User: The target is a tetratricopeptide repeat protein from Planctomycetota: MPGASEARMTDTSKEHYLRGLALFGEQKHVEAIEEYRKALELEPDDADVLLALATAQMNAGLLDDAVTSGKRVVELDGDDPFGHTSLSMIYMRKGMIEEAEKEQATARMLSWKRELAQNPDAPPPSGAIDVVQ

The starting design is a 64-residue minibinder: MKLSDFLNMMIERQGERFSKYAKEIFGGKFPEEVREAKEKFLEAMKEAYFGEGPERFEEILERR

Predicted starting complex, target first:
């Protein structure tokens, strides 16, 4: 049976992710990015880690990388409004206003779809239908 | 729902994910350092998305 040192946090994707979150909380964005990348080496399709990576890249000023990571979030979980909202904010930081508007409109539409599943009379959100033009 | 509502809900969910993974790693008992790290993480998330901008971004995105 391996000793405690072999079960250290550095060996699992979740351990790398949690360490990255703690580093992000300390404003150590470059170090957080490195831990998130290690987590993704072990589980490449983890949308939670990709969202955290995109956020850290955005705060580090690595906006092109943040867009790439944010796009992967919405590719993996396109029905989740929060991935679209995060990508919208990243686009806004890059000054890409039209792209930001499109992503947030998608987030509103997805939230409305989930509301409709519970309440068929839910009114459409402001702006989401207009962008379907 | 406003952009700020989406951001607050997203941040809350990420805090729940922090707690979930900490529980899985530490067996459901949080050392004080982990609780402090979660608090710092949540504050950093709020700063990342609610720094100086969100009112102006919300106005731009709410324009229809």
């Amino acid at each position: 049976m391996p000793g405690a040192s072999e079960a250290r946090m550095t060996d699992t994707s979740k351990e790398h992710y949690l360490r990255g979150l703690a580093l992000f909380g300390e404003q150590k964005h470059v170090e957080a990015i490195e831990e998130y990348r290690k987590a993704l080496e072990l589980e490449p399709d983890d949308a939670d880690v990709l969202l955290a990576l995109a956020t850290a890249q955005m705060n580090a000023g690595l906006l092109d990388d943040a867009v790439t990571s944010g796009k992967r979030v919405v590719e993996l979980d396109g029905d989740d409004p929060f991935g679209h909202t995060s990508l919208s904010m990243i686009y806004m930081r890059k000054g890409m206003i039209e792209e930001a508007e499109k992503e947030q409109a998608t987030a509103r539409m997805l939230s409305w779809k989930r509301e409709l599943a519970q309440n068929p009379d839910a009114p459409p959100p402001s702006g989401a239908i207009d962008v379907v033009q | 729902m406003k952009l700020s509502d989406f951001l607050n809900m997203m941040i809350e969910r990420q805090g729940e994910r922090f707690s979930k993974y900490a529980k899985e790693i530490f067996g459901g008992k949080f050392p004080e350092e982990v609780r402090e790290a979660k608090e710092k993480f949540l504050e950093a998330m709020k700063e990342a998305y609610f720094g100086e901008g969100p009112e102006r971004f919300e106005e731009i995105l709410e324009r229809r």

Where do they meet?

Model: Mostly along the target's helices. Binder helix 1 runs from target F82 and T85 across to L18 and L21, helix 2 lies against target F24 and T55, and helix 3 covers target M89 and M92. All structures and binding changes here are computed predictions, unconfirmed by measurement. Each round mutates the parent sequence, the best design so far.

User: Would R13->M + A48->H + F57->G make a stronger or weaker binder?

Model: Weaker, by prediction. Binder M13 loses the salt bridge to target D80, and G57 gives up packing against target M89, M92 and R93. Binder H48 trades a backbone hydrogen bond with target R93 for new contacts around N59, and the pose shifts.

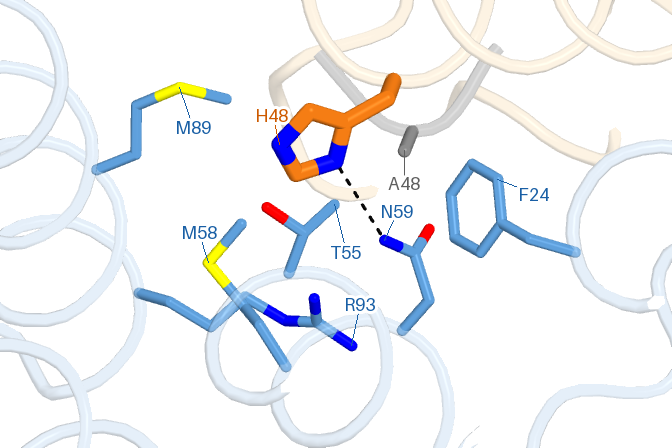
A48->H, with the old side chain gray, the new one orange, and target residues including N59 and R93 blue. The close-ups each come from a single predicted structure, whose polar contacts are dashed; the text counts only contacts that most of the models share.

User: Which binds more tightly, Y21->K + A48->V or the parent sequence?

Model: The parent sequence is expected to. Binder K21 still lies against target K14 and Y17. Binder V48 reaches target F24 and T55 but loses the backbone bond to R93, suggesting that extra bulk unsettles helix 2.

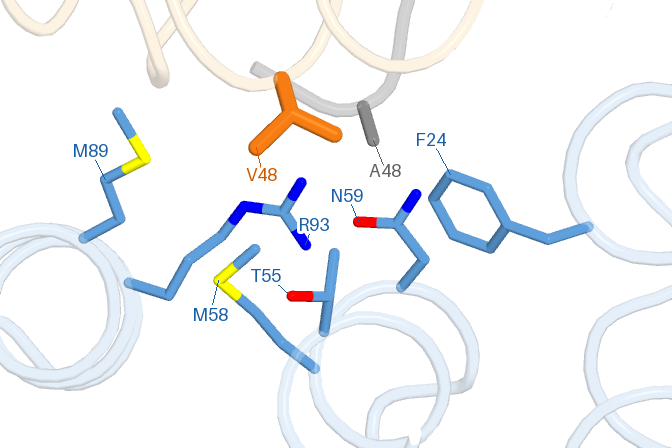
A48->V beside target F24, T55 and R93.

User: Is the binder worse after R17->H + F18->P?

Model: Yes, it is predicted to bind far worse. In the parent, R17 pairs with target D48 and F18 rests on target L18 and L21. The variant cannot be placed reliably, so its contacts are unknown, but proline plausibly disrupts helix 1.

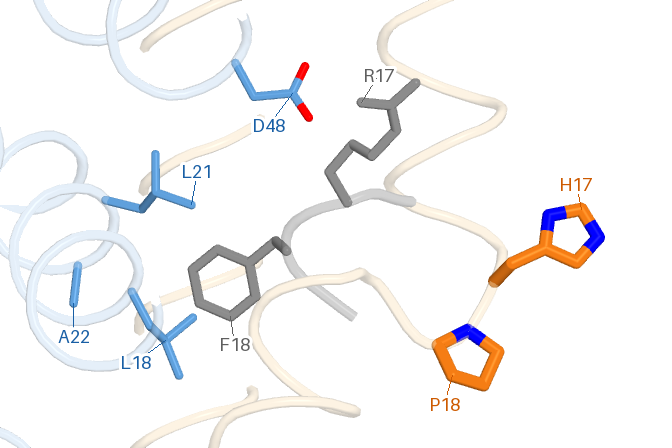
R17->H + F18->P, overlaid on the parent's pose, near target L18, L21 and D48.

User: True or false: M10->T + F26->L + Y49->Q binds less tightly than the parent sequence.

Model: True, by a large predicted margin. Binder Y49 hydrogen-bonds to target T55 and S86 and packs against M58 and M89, whereas glutamine only grazes M89. Binder T10 also loses methionine's packing with target L51 and F82, and binder L26 drops a marginal contact.

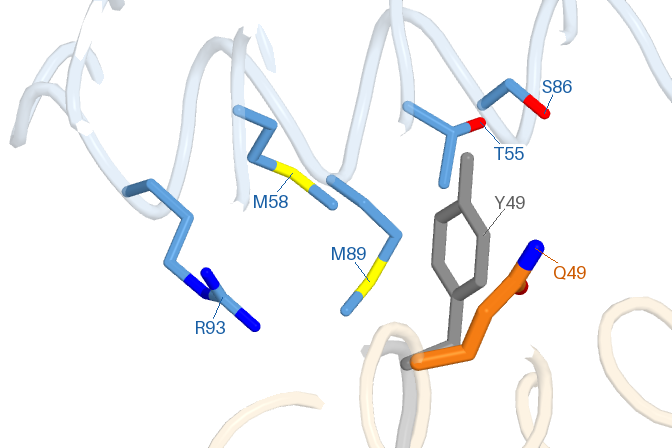
Y49->Q among target T55, M58, S86 and M89.

User: Would L3->N + Y49->L strengthen or weaken binding?

Model: Weaken it greatly, as modelled. Binder N3 gains a hydrogen bond to target Q104 but leaves M89. Binder L49 is hydrophobic, yet has no hydroxyl and seems too short to fill tyrosine's place.

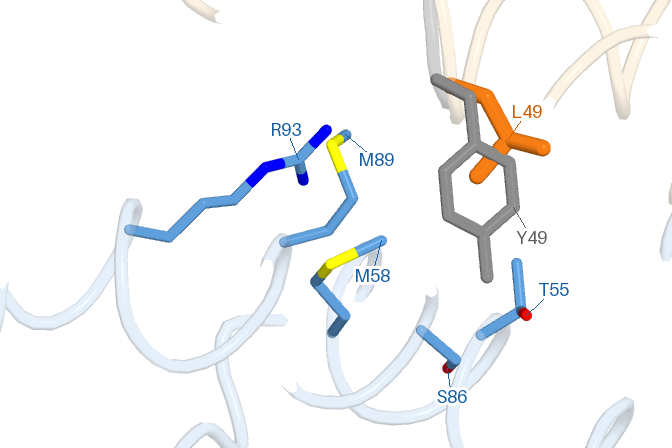
Y49->L among target T55, M58, S86 and M89.

User: Compare L3->I + L7->G + E24->D with the parent sequence: which holds tighter?

Model: The parent, by a wide computed margin. Binder I3 keeps leucine's partners and D24 gains a salt bridge to target K14, but binder G7 scarcely reaches target T85 and M89. Glycine probably costs both packing and helix stability.

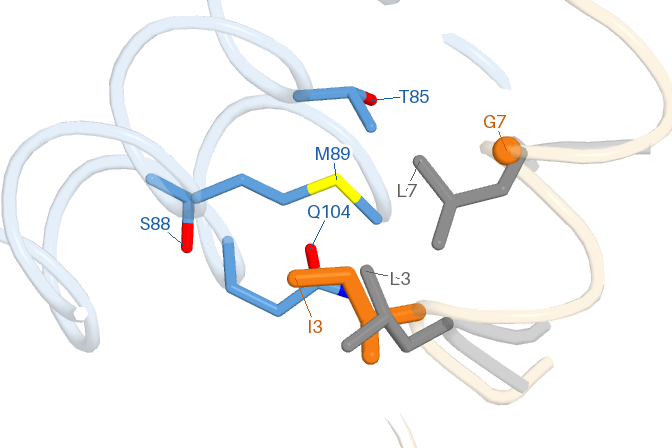
L3->I + L7->G near target T85, M89 and Q104.

User: Does L3->R + A48->K + F57->S leave a worse binder?

Model: Yes, far worse in the prediction. No trustworthy pose emerges. Binder L3 and F57 normally cover target M89, so polar replacements may strip that cover, while binder K48 could bring positive charge near target R93.

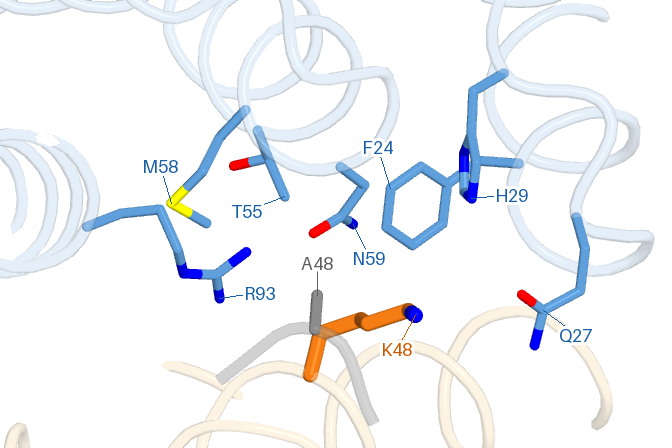
A48->K with target F24, N59 and R93.

User: True or false: L7->V + E24->R + R64->K loosens binding.

Model: False; predicted binding is roughly equal, and the parent stays. Binder V7 loses target T85 but keeps M89, so a smaller hydrophobic residue appears tolerable. Binder positions 24 and 64 only brush the target, before and after.

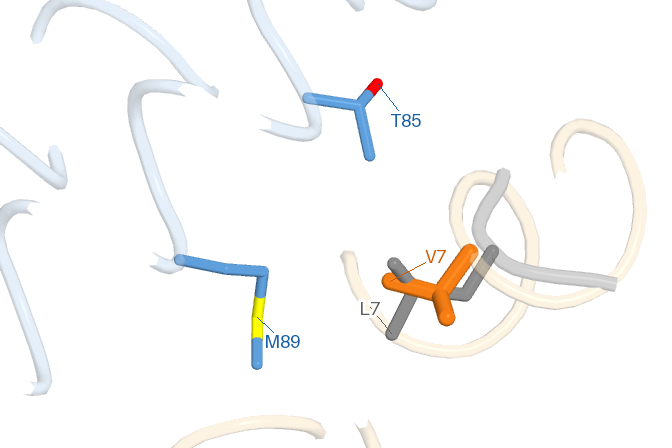
L7->V beside target T85 and M89.

User: With I60->Y + L61->W, would you call the binder stronger or weaker?

Model: Neither; it is modelled as comparable, and the mutations are not kept. Binder Y60 eases off target M92. Binder W61 leaves it too but retains target A100, E101 and Q104. A new salt bridge from binder R64 to target E101 may compensate.

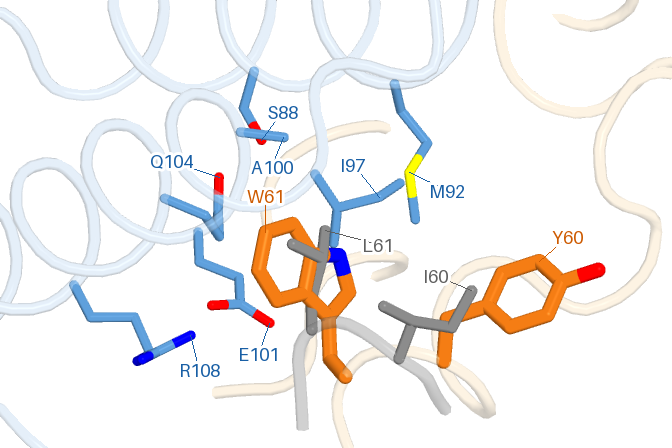
I60->Y + L61->W near target M92, A100, E101 and Q104.

User: Which binds more tightly, F6->N + M10->I + R64->F or the parent sequence?

Model: The prediction favors the parent. Binder N6 hydrogen-bonds to target T85 and S111 but surrenders most of phenylalanine's broad packing. Binder I10 swaps target L51 for T85, and binder F64 settles near target A100. The gains apparently fail to repay the lost hydrophobic contact.

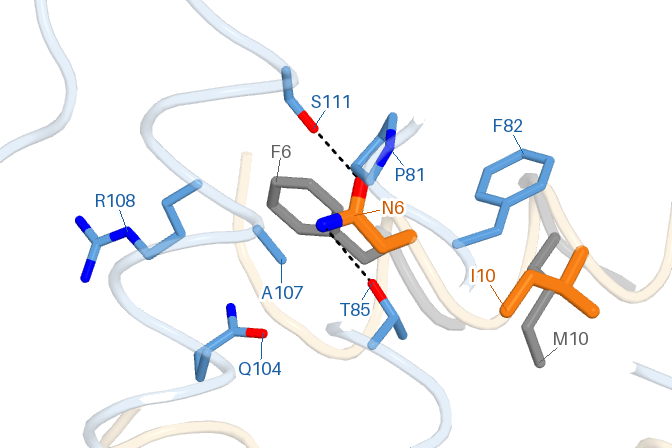
F6->N + M10->I near target F82, T85 and S111.

User: Is binding worse after E24->Q + Y49->A + E62->D?

Model: Yes, it is computed to be worse. Binder D62 preserves the salt bridge to target R108, and binder position 24 has little contact to lose. The likeliest cause is binder A49, which lacks tyrosine's ring and its bonds to target T55 and S86.

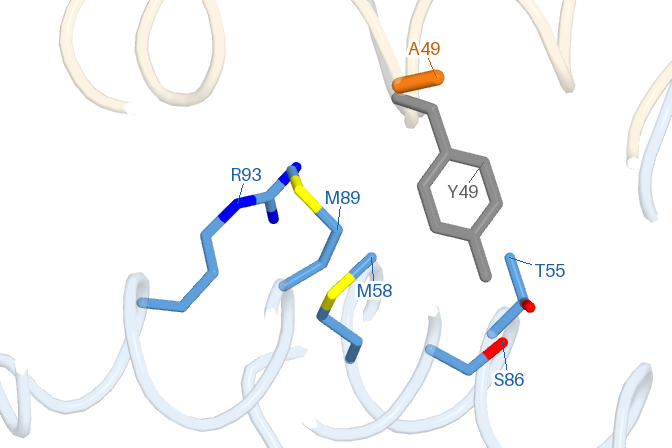
Y49->A among target T55, S86 and M89.

User: True or false: F6->L + G53->S + P54->F binds less tightly than the parent sequence.

Model: False; it is predicted to bind more tightly and becomes the parent sequence. Binder L6 keeps a smaller footprint, on target T85 and A107, while binder S53 and F54 now skim target M89. Binder F57 gains target E101 and Q104, so helix 3 may be seated better, though no single mutation can be credited.

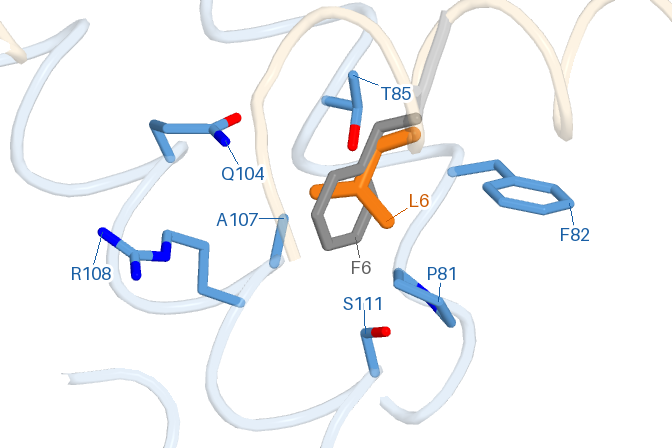
F6->L near target F82, T85 and A107.

User: Would E24->W + A48->R + Y49->F give a stronger or weaker binder?

Model: Much weaker, by prediction. Binder F49 retains most ring packing but cannot hydrogen-bond to target T55 and S86. Binder R48 bonds to target N59 yet sits near the like-charged R93, and binder W24 stays on target K14. Both the missing hydroxyl and repulsion could contribute.

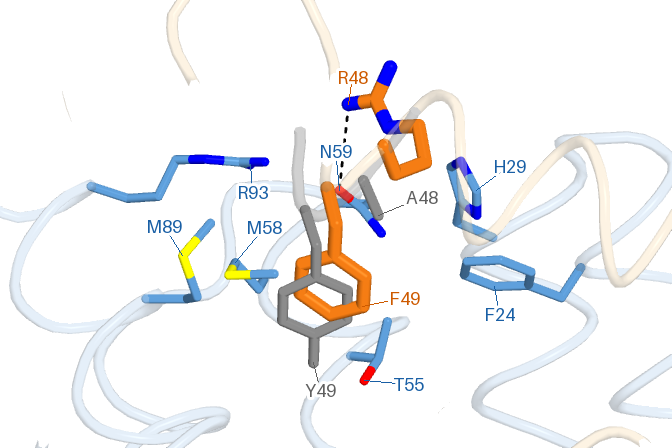
A48->R + Y49->F near target T55, N59 and R93.

User: Between L6->K + F26->V + F57->W and the parent sequence, which binds better?

Model: The parent, as modelled. Binder K6 loses target T85, and binder V26 loses a faint contact. Binder W57 gains target R93 but leaves S88, A100, E101 and Q104, suggesting the larger ring fits that spot poorly.

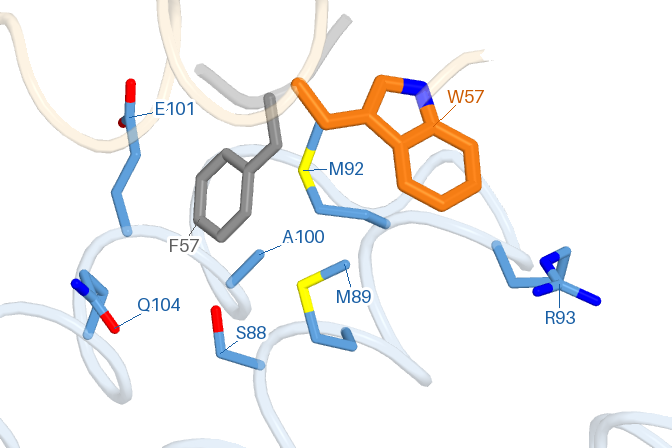
F57->W among target M89, M92, R93 and Q104.

User: Is the binder worse with M9->L + F18->K + S53->D?

Model: Yes, it is expected to bind worse. Binder L9 stays on target F82, and binder D53 gains a salt bridge to target R93. However, binder K18 holds target L21 without L18, and charge probably suits that leucine patch poorly.

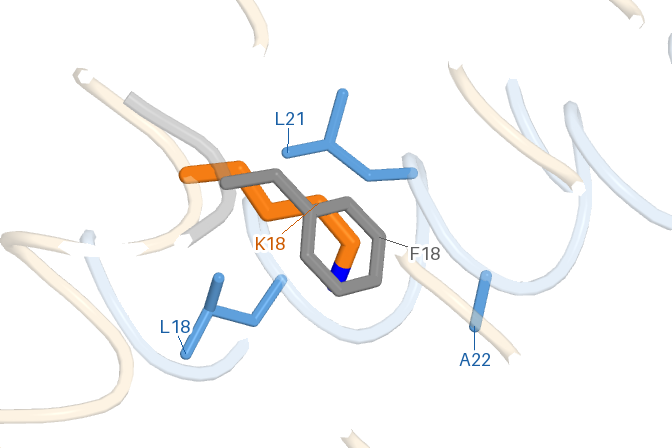
F18->K beside target L18, L21 and A22.

User: True or false: Q14->E + G28->D weakens binding.

Model: False; predicted binding tightens, and both mutations join the parent sequence. Binder E14 loses glutamine's hydrogen bond to target Y17 and only grazes L51, while binder loop position 28 still makes no lasting contact. The contacts do not explain this gain.

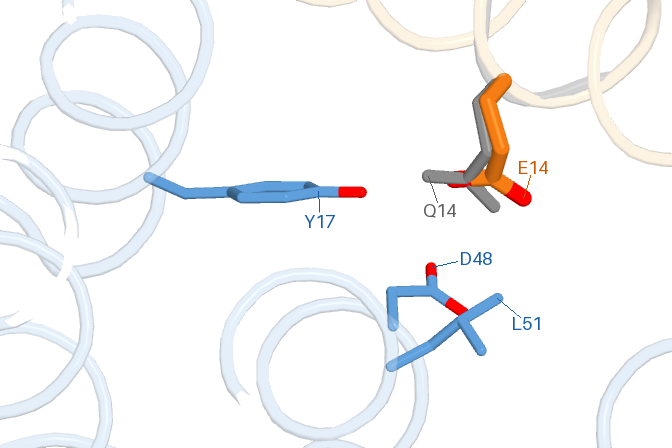
Q14->E near target Y17, D48 and L51.

User: Would K2->R + Y49->R + F57->L be stronger or weaker?

Model: Weaker, as computed. Binder R49 keeps a hydrogen bond to target T55 but loses the S86 bond and the ring's packing. Binder L57 no longer reaches target M89, E101 or Q104. Binder position 2 is peripheral either way.

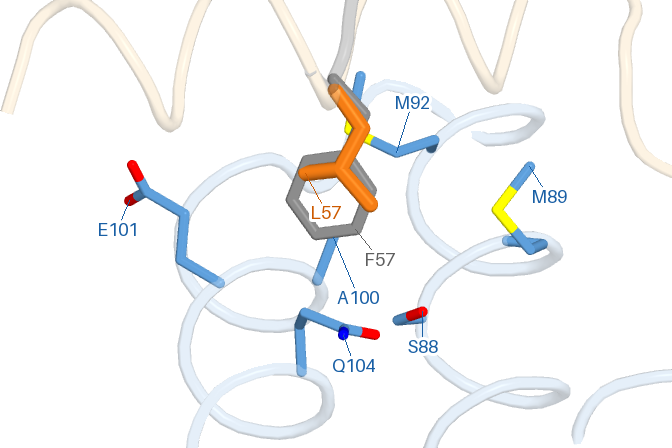
F57->L among target S88, M89, M92 and A100.

User: Which holds the target more tightly, R13->N + F18->Y + F57->I or the parent sequence?

Model: The parent is predicted to. Binder Y18 preserves contact with target L18 and L21, but binder N13 loses the salt bridge to target D80, and binder I57 covers only target M89 and M92. Either loss could matter.

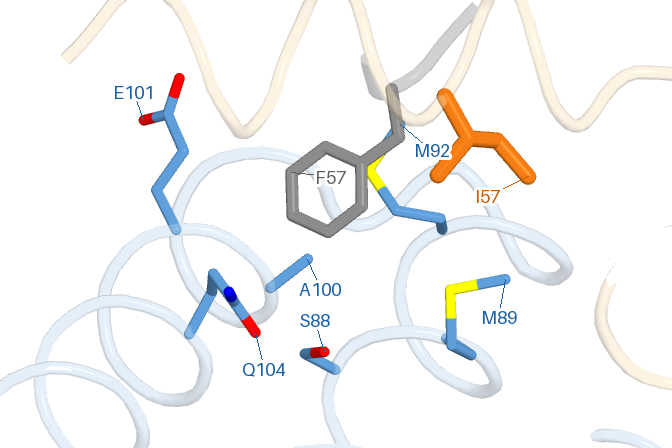
F57->I among target M89, M92, E101 and Q104.

User: Which design comes out best overall?

Model: The one carrying F6->L + Q14->E + G28->D + G53->S + P54->F, predicted to bind far better than the start, with a confidently modelled interface: MKLSDLLNMMIEREGERFSKYAKEIFGDKFPEEVREAKEKFLEAMKEAYFGESFERFEEILERR

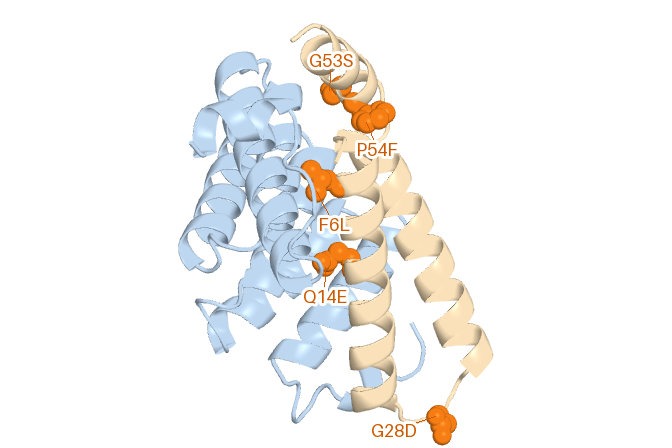
The final complex, with the target pale blue, the binder pale orange, and side chains that differ from the start as orange spheres.

User: What does this target want from a binder?

Model: Mutations come in groups here, so each preference is an inference. The predictions favor an aromatic center: tyrosine at binder position 49, packing against target M58 and M89 while bonding to T55 and S86, and phenylalanine at binder position 57, spanning target M89, M92 and Q104. At binder position 48 they favor a small alanine, its backbone bonded to target R93.

Along helix 1, they favor hydrophobic L3, L6, L7 and M10 facing the surface around target F82, T85, M89 and A107, with binder F18 on target L18 and L21. Binder R13 and R17 supply positive partners for target D80 and D48.

They disfavor designs with proline or glycine in helix 1's contact face, polar residues at its hydrophobic positions, more bulk at binder position 48, or any of the tried substitutes for binder Y49 and F57, even aromatic ones.